# A nanobody against a bacterial hydrogenase maturation protease

The target is a bacterial hydrogenase maturation protease.

Target sequence: MRILILGLGNTLLSDEGVGIHVIKALAERISPGDEEIELVDGGTLSFTLAGPIGESEALVVVDAAQIRDVPGSLRVYEGEAMDRFLLGNRKSSVHEVGLTDLMSIARLTDSWPARRALVAIQPAVVDWGEVPTEAVAEAVPLACERICSLIEAWRHDPA

Starting nanobody: QWQLVESGGGLVQAGGSLRLSCTASGFSISKFRMGWYRQTAGNEREWVAFITKRGSTYYADSVKGRFTISRDNAKNTVYLQMNSLKPEDTAVYYCATNENEPDGHEKYWGQGTPVTVSS

The site spans the target's D69–P71 loop, the strand beginning at G72, and a helical stretch from E134 to R146. Numbering is sequential along each chain and follows no antibody scheme. All structures and binding outcomes here are computed, and none has been measured.

Each mutant is built from the best design so far and compared with it. Swaps are always in the binder, and the residues they contact belong to the target.

## 1. K31T/R33N/H105T

In CDR1, K31 has no lasting contact and R33 forms a salt bridge with E138. In CDR3, H105 rests against R75 and hydrogen-bonds to it. The calculation favors this mutant, which becomes the best design so far.

N33 hydrogen-bonds to E138, and neither threonine engages the target steadily. Binder K53 gains a salt bridge to E138, which may compensate for the lost arginine.

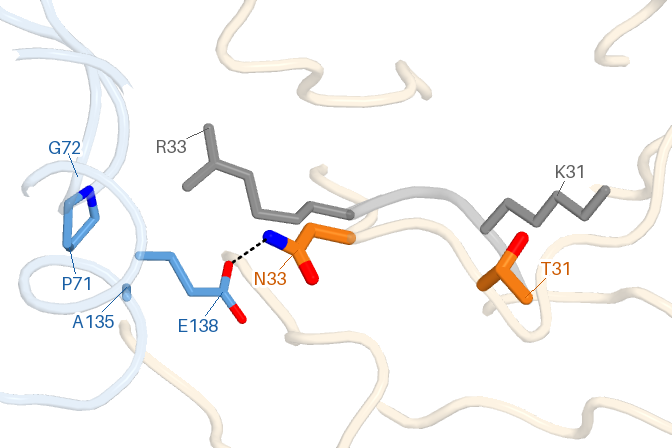
R33N and K31T, with old side chains in gray, new ones in orange, and target P71, G72, A135 and E138 in blue. In every panel, a dashed line is a polar contact in that particular model; the text counts only contacts that most of the models share.

## 2. E101T/P102A

In CDR3, E101 has no steady partner, while P102 lies against E145 and hydrogen-bonds to R146 through its backbone. The result is a predicted gain, and both swaps are kept.

T101 grazes L142, and A102 sits against E145 and R146. Polar links to E138 and D69 disappear elsewhere, so the contacts do not explain the gain. Removing a negative charge near an acidic surface may help.

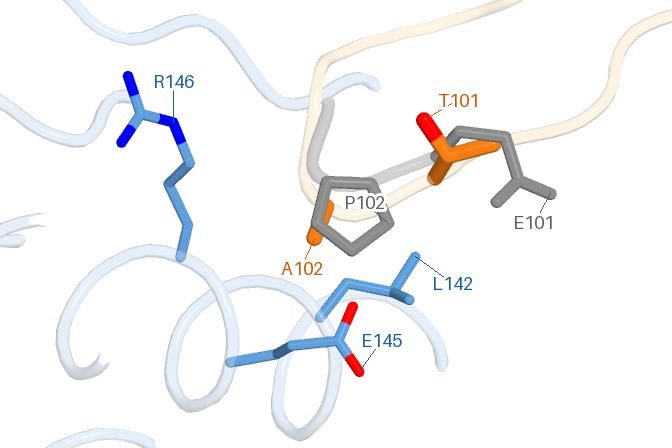
P102A and E101T beside target L142, E145 and R146.

## 3. T52S/A102V

T52 in CDR2 both packs against E134 and hydrogen-bonds to it, while A102 touches E145 and R146. This mutant is predicted to bind more weakly and is dropped.

S52 keeps the hydrogen bond but loses the packing. V102 meets L142 and E145, with a backbone hydrogen bond to R146. Either threonine's missing methyl group or valine's added bulk could be the cost.

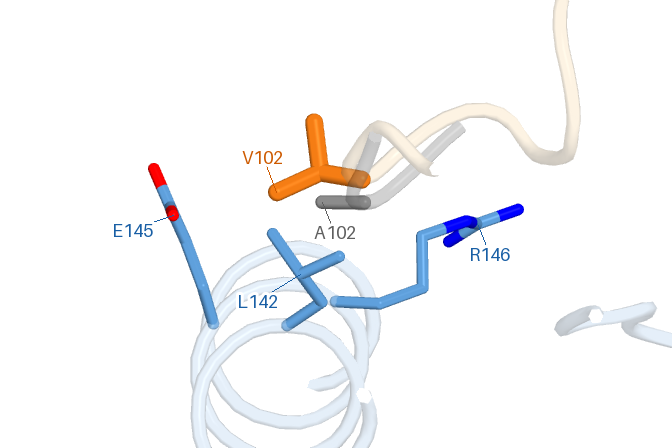
A102V with target L142, E145 and R146.

## 4. T52Y/N100S

T52 holds E134, and N100 in CDR3 hydrogen-bonds to the backbone of G72. The pair is inferior by the score, so neither swap stays.

Y52 spreads across V70, E134, A135 and E138 and bonds to the P71 backbone, while S100 only brushes L142. The broader contact apparently fails to repay the hydrogen bonds these positions made to E134 and G72.

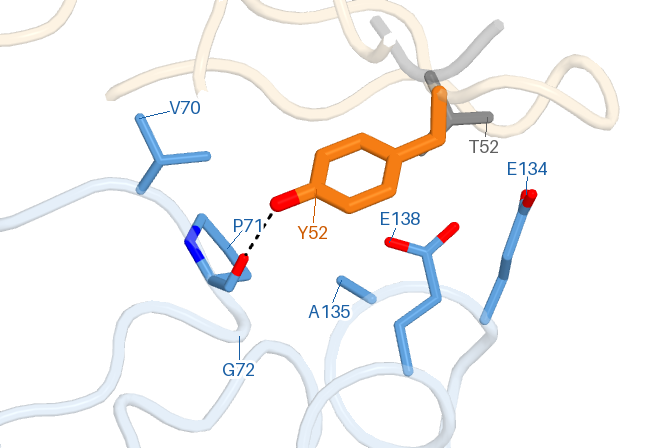
T52Y among target V70, P71, E134, A135 and E138.

## 5. N33G/N100Q/T101R

N33 and T101 lightly touch E138 and L142, respectively, and N100 bonds to G72. Predicted binding is about the same, and the best design so far stands.

G33 has no stable contact, Q100 skims V70–L74 and L142, and R101 grazes L74 and L142. The G72 bond goes, as does the bond from binder T52 to E134, suggesting that neither is indispensable.

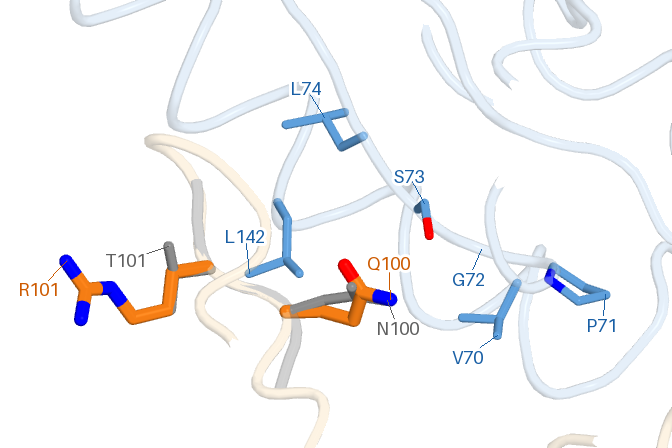
N100Q and T101R near target V70–L74 and L142.

## 6. N100Q/A102R

These swaps replace the asparagine bonded to G72 and the alanine lying against E145 and R146. The calculation has no clear preference, and the mutant is set aside.

Q100 again makes only glancing contacts. R102 keeps alanine's partners without forming a salt bridge to E145, which may be why the added charge brings no evident benefit.

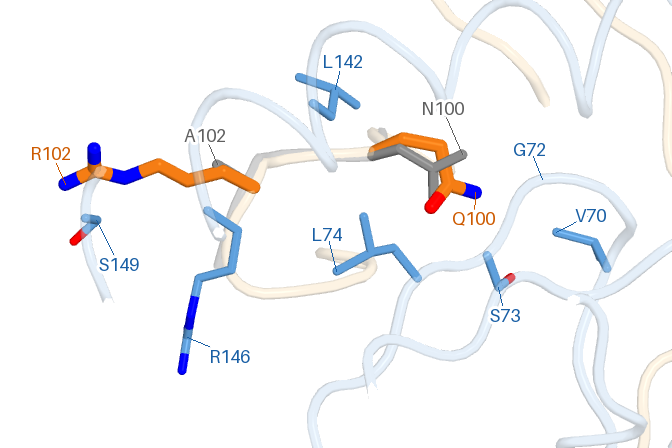
A102R and N100Q with target G72, L74, L142, R146 and S149.

## 7. F50E/T52Y/N100F

F50 in CDR2 rests on V70, T52 bonds to E134, and N100 bonds to G72. A large predicted loss rules this mutant out.

E50 still meets V70, Y52 touches A135 and bonds to the P71 backbone, and F100 lies against V70 and G72. Elsewhere, binder W47 loses its hold on D69, and binder Y58 on P71. A carboxylate against nonpolar V70, close to acidic D69, is a plausible cause, though both new rings may contribute.

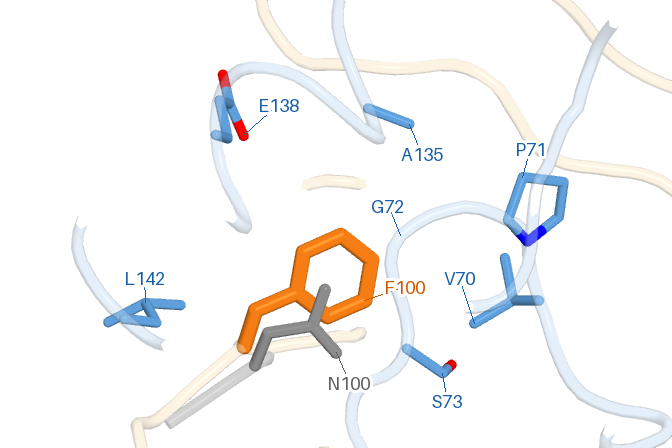
N100F with target V70–S73, A135, E138 and L142.

## 8. Y58M/T101F

Y58 in CDR2 nestles against P71, A124, T133 and A135 and hydrogen-bonds to the A135 backbone. T101 just reaches L142. The mutant is strongly disfavored by the calculation and is discarded.

No reliable bound arrangement emerges, so new contacts cannot be assigned. Losing tyrosine's ring and hydroxyl is a likely reason, but an effect of F101 cannot be excluded.

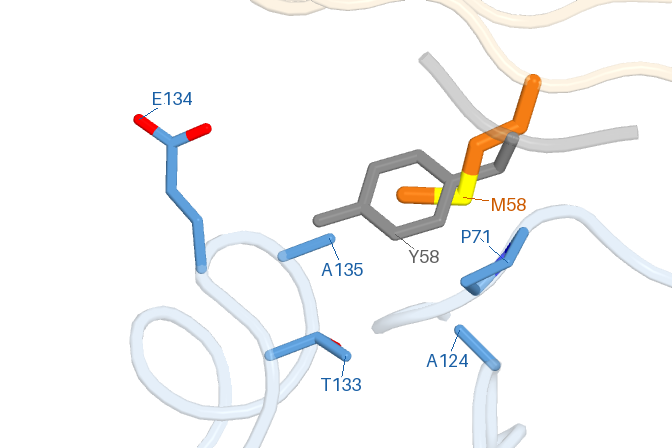
Y58M with target P71, A124 and T133–A135.

## 9. Y58E/N98F

Y58 bridges the P71 loop and the region around A135, while N98 in CDR3 grazes V70. Weaker binding is predicted, and the swaps are not retained.

F98 packs against V70, but E58 only skims P71 and A124, and binder T52 loses its bond to E134. Glutamate probably fills the ring's space poorly and brings unwelcome charge near E134.

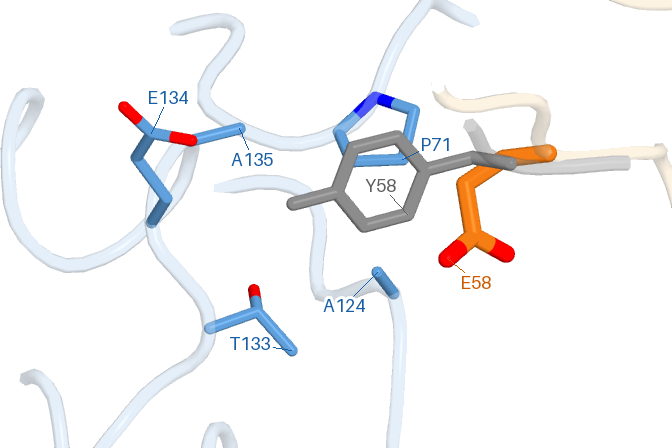
Y58E beside target P71, A124 and T133–A135.

## 10. S28T/N100H/T101Q

S28 in CDR1 has no regular partner, N100 bonds to G72, and T101 brushes L142. By the score, this mutant is inferior to the best design so far, which stays.

None of the new residues contacts the target steadily, and binder A102 no longer packs against R146. This part of CDR3 seems to sit less snugly, despite hydrogen bonds regained elsewhere to E138 and D69.

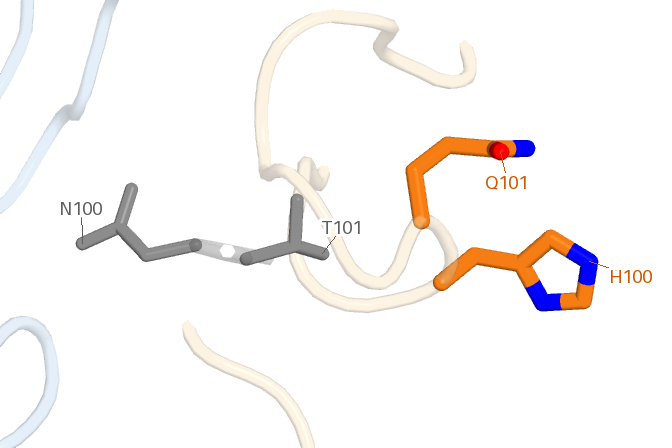
N100H and T101Q, with the old binder overlaid on the new pose and no target residue near enough to draw.

## 11. N98V/K107R

In CDR3, N98 makes marginal contact with V70, and K107 forms a salt bridge with D69. The mutant is predicted to bind more tightly and becomes the best design so far.

V98 packs against V70, and R107 preserves the salt bridge. Binder N100 adds a bond to the P71 backbone and settles against G72 and S73. A nonpolar neighbor for V70 may seat the loop better, although the two swaps are not tested separately.

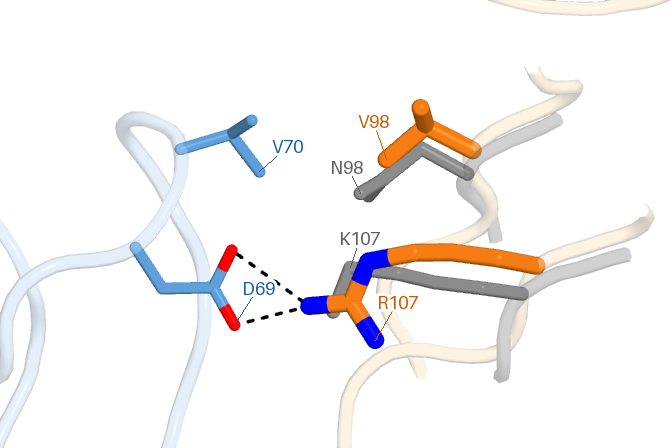
K107R and N98V facing target D69 and V70.

## 12. N100S/T105A

N100 now bonds to the backbones of P71 and G72 and lies against G72 and S73. T105 skims D69, V70 and S73. The calculation disfavors the pair, and it is dropped.

S100 only grazes G72 and L142, A105 has no lasting contact, and binder V98 loses its packing with V70. Serine is probably too short to stand in for asparagine, consistent with mutant 4.

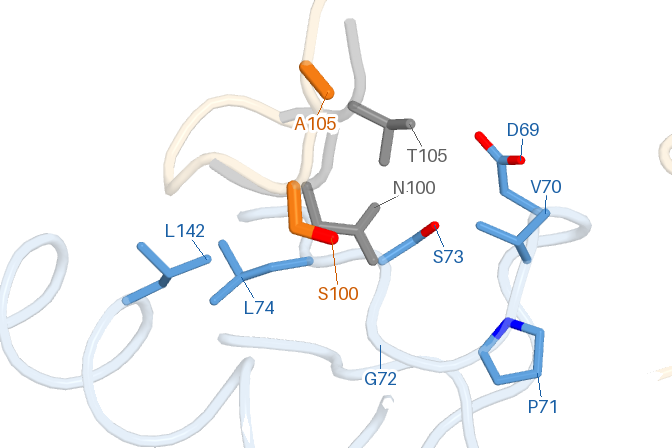
N100S and T105A along target D69–L74 and L142.

## 13. N100L/T101R

N100 holds the P71–S73 stretch, while T101 lightly touches L74 and L142. The outcome is a predicted tie, so the best design so far is unchanged.

L100 rests on G72 without the backbone bonds, and R101 remains peripheral. Binder V98 loses its V70 packing, while binder T105 gains a hydrogen bond to S73. That bond and leucine's packing may offset the losses.

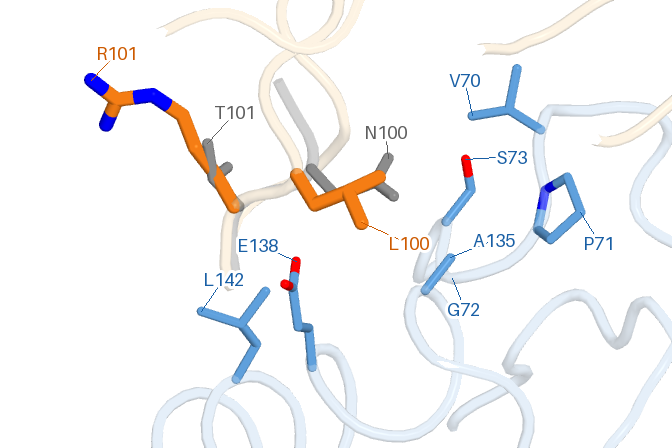
N100L and T101R near target V70–S73, E138 and L142.

## 14. R54K/Y58S/N100H

R54 in CDR2 forms salt bridges with E134 and E138. Y58 covers P71, A124, T133 and A135 and bonds to the E134 and A135 backbones, and N100 holds P71–S73. Together the swaps give a predicted loss and are not kept.

K54 touches E134 without either salt bridge, and S58 retains only P71. H100 keeps asparagine's contacts apart from the G72 bond. The missing tyrosine is the likeliest cause, given mutants 8 and 9.

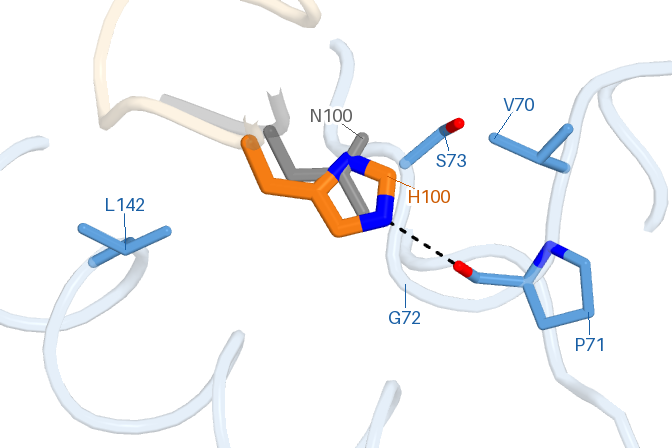
N100H with target V70–S73 and L142.

## 15. R54G/N100L

R54 pairs with E134 and E138, and N100 bonds to P71 and G72. The mutant is about level by the score and is not carried forward.

G54 scarcely reaches E134, L100 lies against G72, and binder T105 again bonds to S73. The arginine's salt bridges appear dispensable here, perhaps because water competes for these charges.

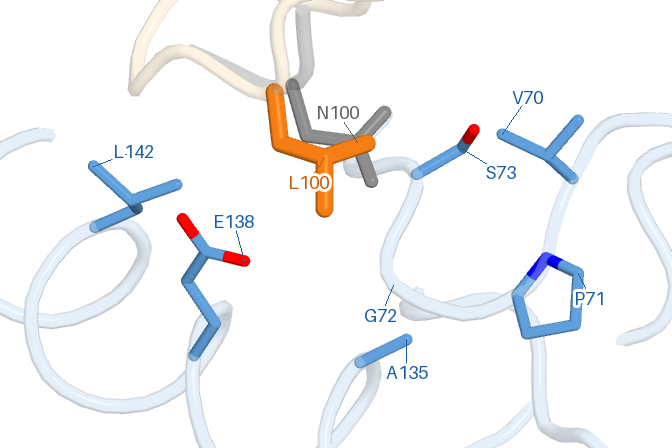
N100L beside target V70–S73, A135, E138 and L142.

## The final design

Mutant 11 is the best overall, with a confidently modelled interface and a large predicted gain over the start. It carries K31T/R33N/N98V/E101T/P102A/H105T/K107R.

Final sequence: QWQLVESGGGLVQAGGSLRLSCTASGFSISTFNMGWYRQTAGNEREWVAFITKRGSTYYADSVKGRFTISRDNAKNTVYLQMNSLKPEDTAVYYCATVENTADGTERYWGQGTPVTVSS

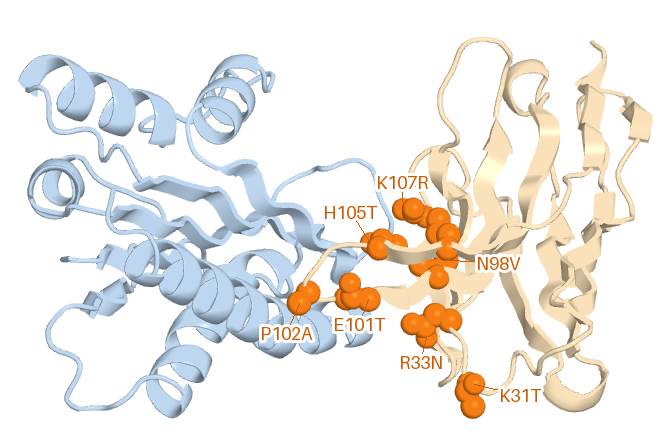
The final complex, with the target in pale blue, the binder in pale orange, and side chains that differ from the start as orange spheres.

## What this target wants from a binder

Every mutant combines swaps, so preferences at single positions are inferences. The predictions most clearly favor tyrosine at binder position 58, where its ring spans P71, A124, T133 and A135 and it bonds to the target backbone. They also favor threonine at 52, which joins binder S56 in hydrogen-bonding to E134.

Around target V70, the favored surface is nonpolar, supplied by framework W47 together with F50 and V98. Beside it, a positive side chain at binder position 107 pairs with D69. Asparagine at 100 suits the target backbone at P71 and G72, though glutamine and leucine appear tolerated. Alanine suffices at 102, and positions 54 and 101 accept quite different residues.

The predictions argue against replacing binder Y58, putting serine or tyrosine at 52, placing an acid at 50, or using serine or an aromatic ring at 100. Salt bridges to target E138 appear optional, and preserving the fit around V70, P71 and A135 is expected to matter more.